Engineer: What surface does this minibinder cover on its target, a Campylobacter HAD family hydrolase?

The target sequence is: MKTIIFDMDGTLLDSKKAICESINFTRNRLDLAPLEHDYIMSVINDPAQNPFIALYGTQSVSAELGAEFMAVYMGNYRKFALPYPGILDLLKKCKNAGYFVALASNAPQASLASIAEFTGLSEFFDFIVGESERVPHKPDPAMILEVLKNSKFKKAIFLGDSKKDEFAAKRANIQYLQVSWGMGEFREGVKNAKTPEQAWEIIDKF

The 67-residue starting binder is: SNKEIVKKMAKEMSSFSKETIKELFKILINFMSPEIVEIFLGPEFLELHKALKSLSLEEIYKIIDEV

Analyst: It covers a largely helical, hydrophobic patch around the target's F69, M70, Y73 and M74, with polar N106 and E131 also in reach. Every structure and outcome here is computed by a model, and none is measured.

Engineer: Take the starting binder as the reference until a mutant beats it. What does L24->F do?

Analyst: It is predicted to be tolerated. Either side chain in the binder's second helix rests against target A67, and added contacts elsewhere bring no net benefit.

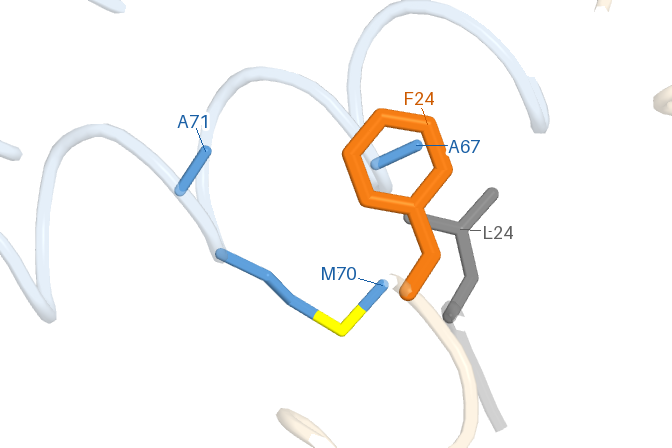
L24->F is shown near target A67 and M70, with the old side chain gray, the new one orange and target residues blue. Here and below, any dashes link polar atoms that lie close in one sampled model; the description keeps to bonds found in a majority of the models.

Engineer: And F16->L/F31->Y?

Analyst: Predicted affinity holds steady. In the binder's loop, the smaller leucine loses touch with target A63 and E64. In helix 2, tyrosine keeps a ring against target M74 and also reaches S111.

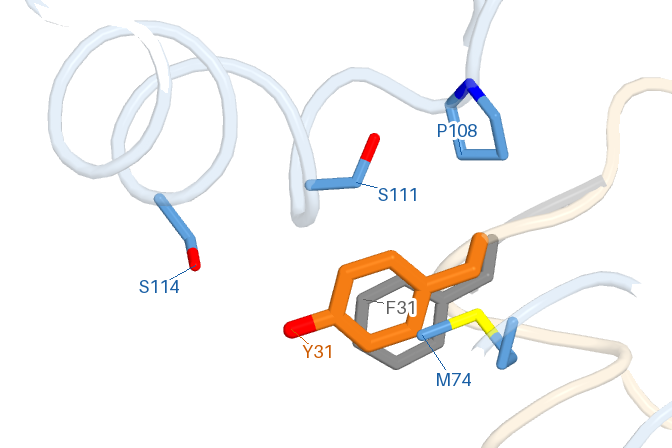
F31->Y is shown with target M74 and S111.

Engineer: What about I29->W/F40->M?

Analyst: The model finds it about as likely to bind. Binder position 29 only grazes target P108 either way. In helix 3, flexible methionine keeps phenylalanine's contacts with target I19, I23 and F69, adding S22 and Y73.

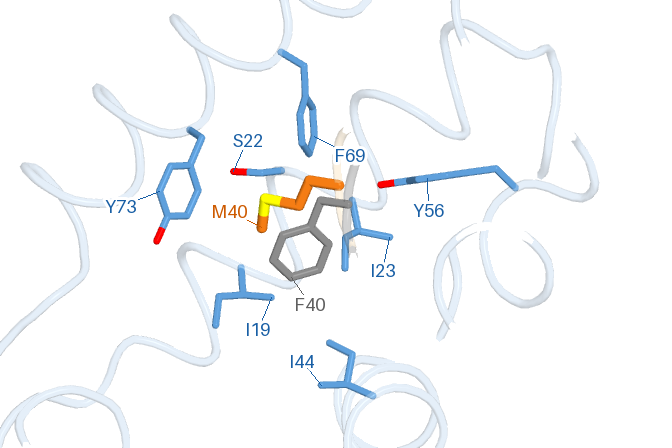
F40->M appears among target I19, S22, I23, F69 and Y73.

Engineer: How does F45->L/K53->R fare?

Analyst: This helix 4 pair is predicted to be tolerated. Leucine gives up the contact with target M70, while arginine, still positive, preserves the salt bridge to target E131.

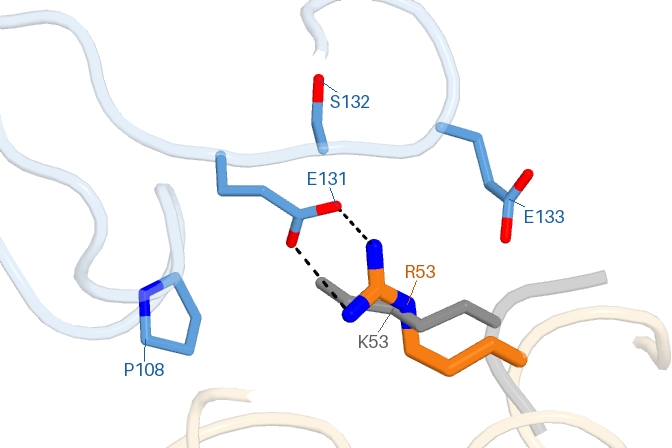
K53->R is drawn beside target E131 and E133.

Engineer: And L41->I?

Analyst: Predicted affinity is essentially unchanged. Isoleucine matches leucine in size and hydrophobic character, and from helix 3 it meets the same target residues, G66, F69 and M70.

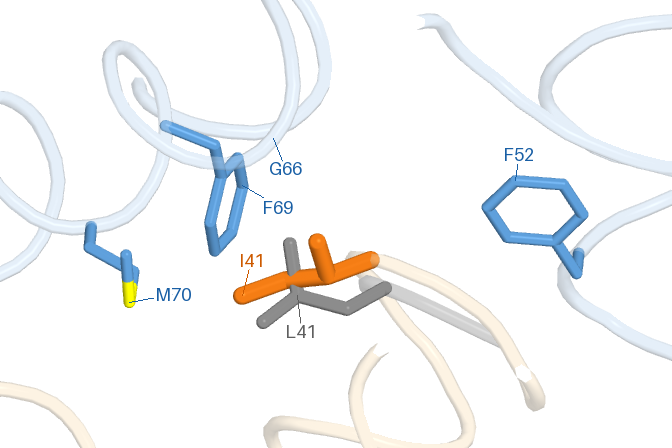
L41->I is shown against target G66, F69 and M70.

Engineer: What happens with S33->D?

Analyst: It is predicted to be tolerated, so the starting binder remains the reference. This loop serine only brushes target N106, A107 and P108, and aspartate brushes just N106, suggesting little depends on it.

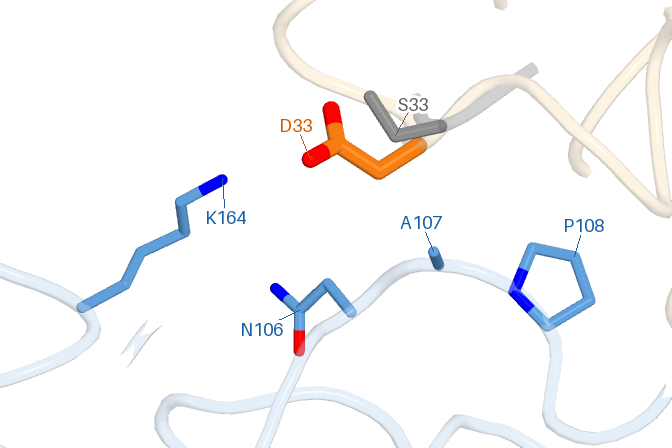
S33->D appears near target N106, A107 and P108.

Engineer: What about M13->F/K53->L?

Analyst: Predicted affinity rises, and this mutant becomes the reference. Phenylalanine in helix 1 lies on target A63, as methionine does. Leucine trades the salt bridge with target E131 for packing against it. Binder M32 also gains target F69, and binder F45 gains target V61. Better nonpolar packing may be responsible, but neither edit can be credited alone.

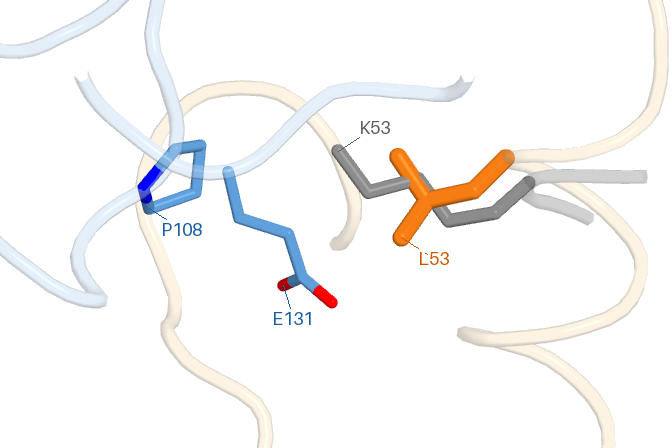
K53->L is shown with target P108 and E131.

Engineer: From there, L41->F/K50->R?

Analyst: That is predicted to be damaging. Phenylalanine still meets target G66, F69 and M70, and position 50 in helix 4 has no lasting contact either way. Binder M32 shifts from target F69 to Y73, and binder F45 loses target V61, so the ring may disturb neighboring packing.

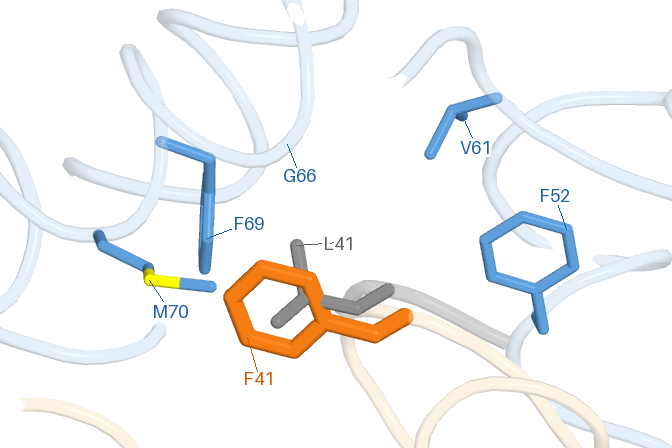
L41->F is drawn against target G66, F69 and M70.

Engineer: And F16->R/I39->L?

Analyst: Predicted affinity falls. Arginine forms a salt bridge with target E64 but leaves A63, and binder S15 loses its hydrogen bond to that same glutamate. In helix 3, leucine retains target I44 and P51. The loop changes could explain the drop, though the edits are not separated.

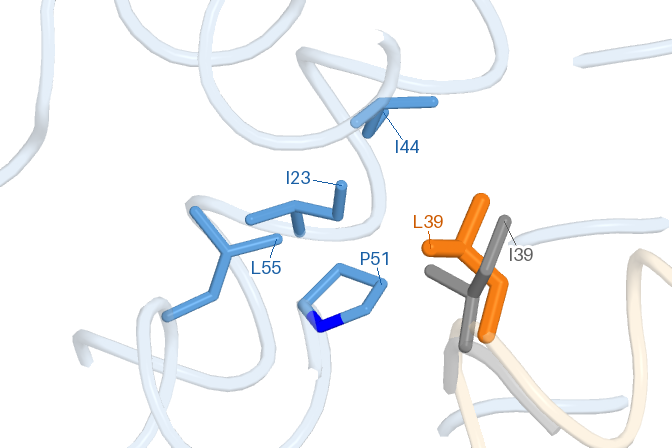
I39->L appears beside target I44 and P51.

Engineer: What does F40->Y do?

Analyst: It is predicted to diminish binding. Tyrosine hydrogen-bonds to target T26 and the backbone of S22 and F69, but loses I19. Binder M32 and F45 also lose target F69 and V61, respectively. The new bonds may not repay the cost of fitting a hydroxyl into a mostly hydrophobic site.

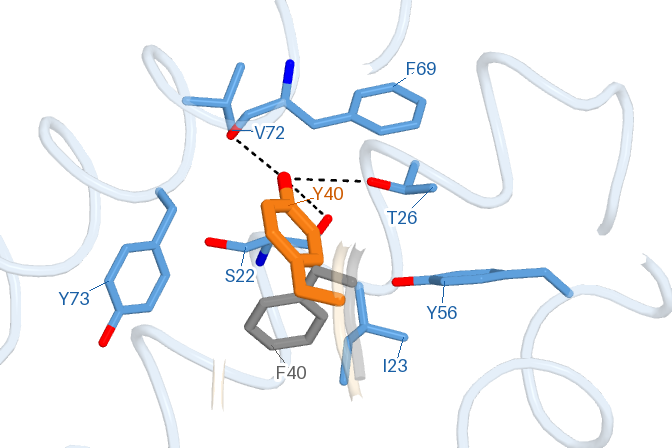
F40->Y is shown among target S22, I23, T26, F69 and Y73.

Engineer: How about F31->M/E35->I?

Analyst: This mutant is less likely to bind, by the model. Methionine keeps target M74 and adds S111, but loses the aromatic Y73 and Y77. Isoleucine in helix 3 cannot replace glutamate's hydrogen bond to target N106 or salt bridge to K164, and binder P34 leaves target H137. Either edit could be costly.

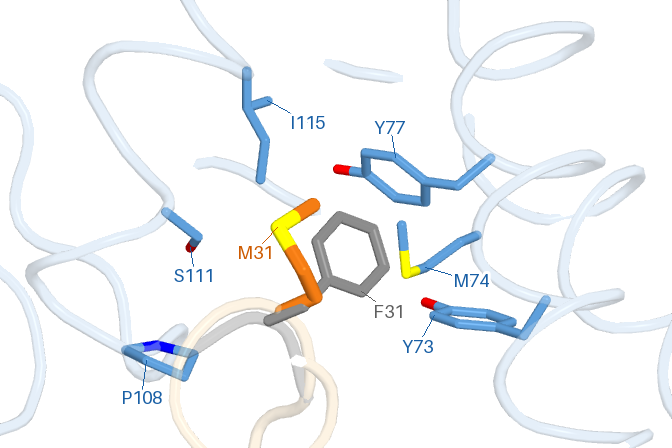
F31->M is drawn with target Y73, M74, Y77 and S111.

Engineer: And L41->F alone?

Analyst: Predicted affinity is far lower. The ring keeps target G66 and M70 but exchanges F69 for V61, while binder M32 and F45 again lose their contacts with those last two. Since isoleucine is tolerated, the site seems to suit a compact aliphatic chain. The contacts do not explain why the drop is smaller alongside K50->R.

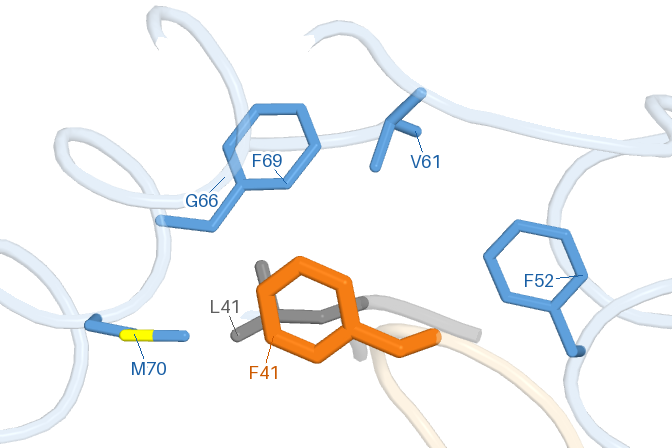
L41->F appears with target V61, G66, F69 and M70.

Engineer: What about F40->G?

Analyst: It is predicted to be highly advantageous, and joins M13->F/K53->L in the reference. Glycine gives up packing against target I19, I23, F69 and Y73, and merely skims F52, Y56 and F69. Elsewhere, binder F16 gains target A67, binder M32 gains target Y73, and binder N30 makes a backbone hydrogen bond to target S111. Removing the ring may let the binder settle more comfortably. Those same gains accompany F40->Y, however, so they cannot explain the result alone.

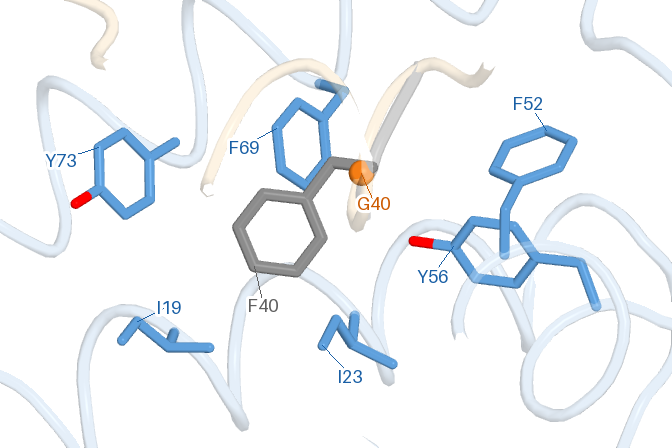
F40->G is shown with target I19, I23, F52, Y56, F69 and Y73.

Engineer: How does E12->K/L41->E fare?

Analyst: Predicted affinity falls sharply. The model cannot place this mutant reliably, so its contacts are unknown. In the reference, E12 in helix 1 hardly reaches target A63, whereas L41 sits against target G66, F69 and M70. A charge on that nonpolar patch is the likelier cause, though it is not isolated.

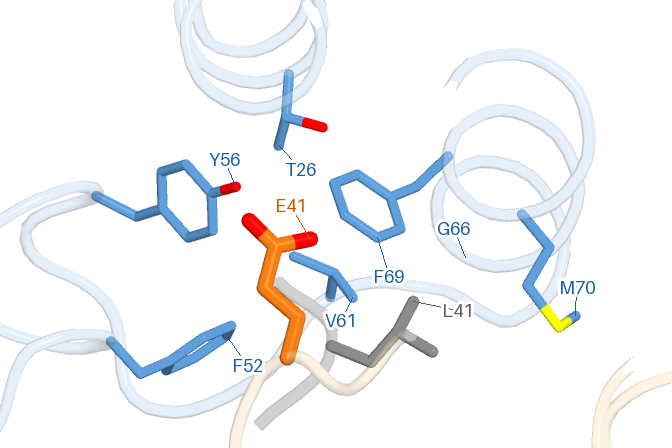
L41->E, laid onto the reference's pose, is shown near target G66, F69 and M70.

Engineer: And F31->L/G40->K?

Analyst: It is predicted to be severely damaging, with no dependable binding arrangement. Leucine removes the ring that meets target Y73, M74, Y77 and I115, and lysine adds length and charge near target F52, Y56 and F69. Either or both might be responsible.

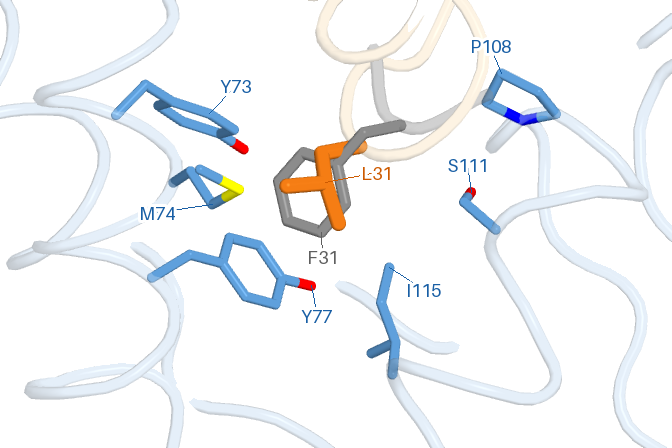
F31->L is drawn with target Y73, M74, Y77 and I115.

Engineer: What does G40->M do?

Analyst: It is predicted to diminish binding greatly. Methionine makes only glancing contact with target I23 and with glycine's neighbors F52, Y56 and F69, while binder I36 loses target F69. This fits its earlier likeness to phenylalanine: both may crowd a spot better left open.

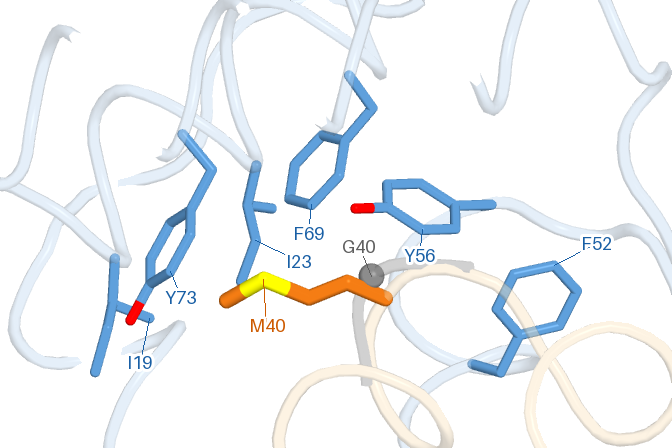
G40->M appears among target I23, F52, Y56 and F69.

Engineer: Which design comes out best overall?

Analyst: The one carrying M13->F/F40->G/K53->L, with a confidently modelled interface and far higher predicted affinity than the start. Its sequence is: SNKEIVKKMAKEFSSFSKETIKELFKILINFMSPEIVEIGLGPEFLELHKALLSLSLEEIYKIIDEV

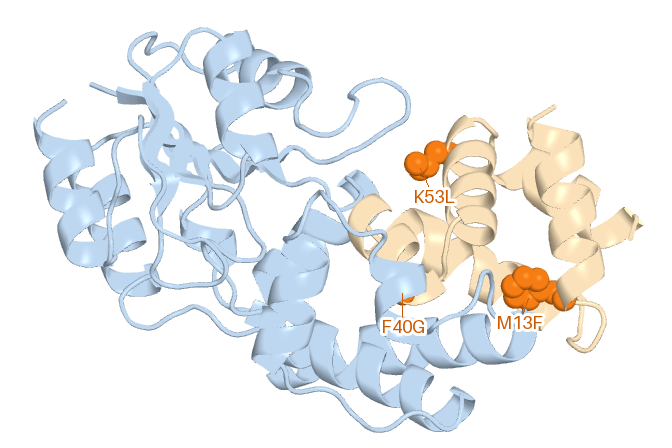
The whole complex shows the target in pale blue and the binder in pale orange, with M13->F/F40->G/K53->L marked as orange spheres.

Engineer: So what does this target want from a binder?

Analyst: The predictions favor hydrophobic cover over target F69, M70, Y73 and M74, supplied by binder L24, I27, L28, F31, M32, I36 and L41. They prefer leucine or isoleucine at 41 and, most clearly, glycine at 40. An aromatic ring at 31, glutamate at 35 facing target N106 and K164, and the binder's F13 and L53 together also look favorable, though that evidence comes from paired edits.

They disfavor a ring at 41, long or bulky side chains at 40, and probably charge at either. At 40, leaving room is predicted to be worth more than adding contacts.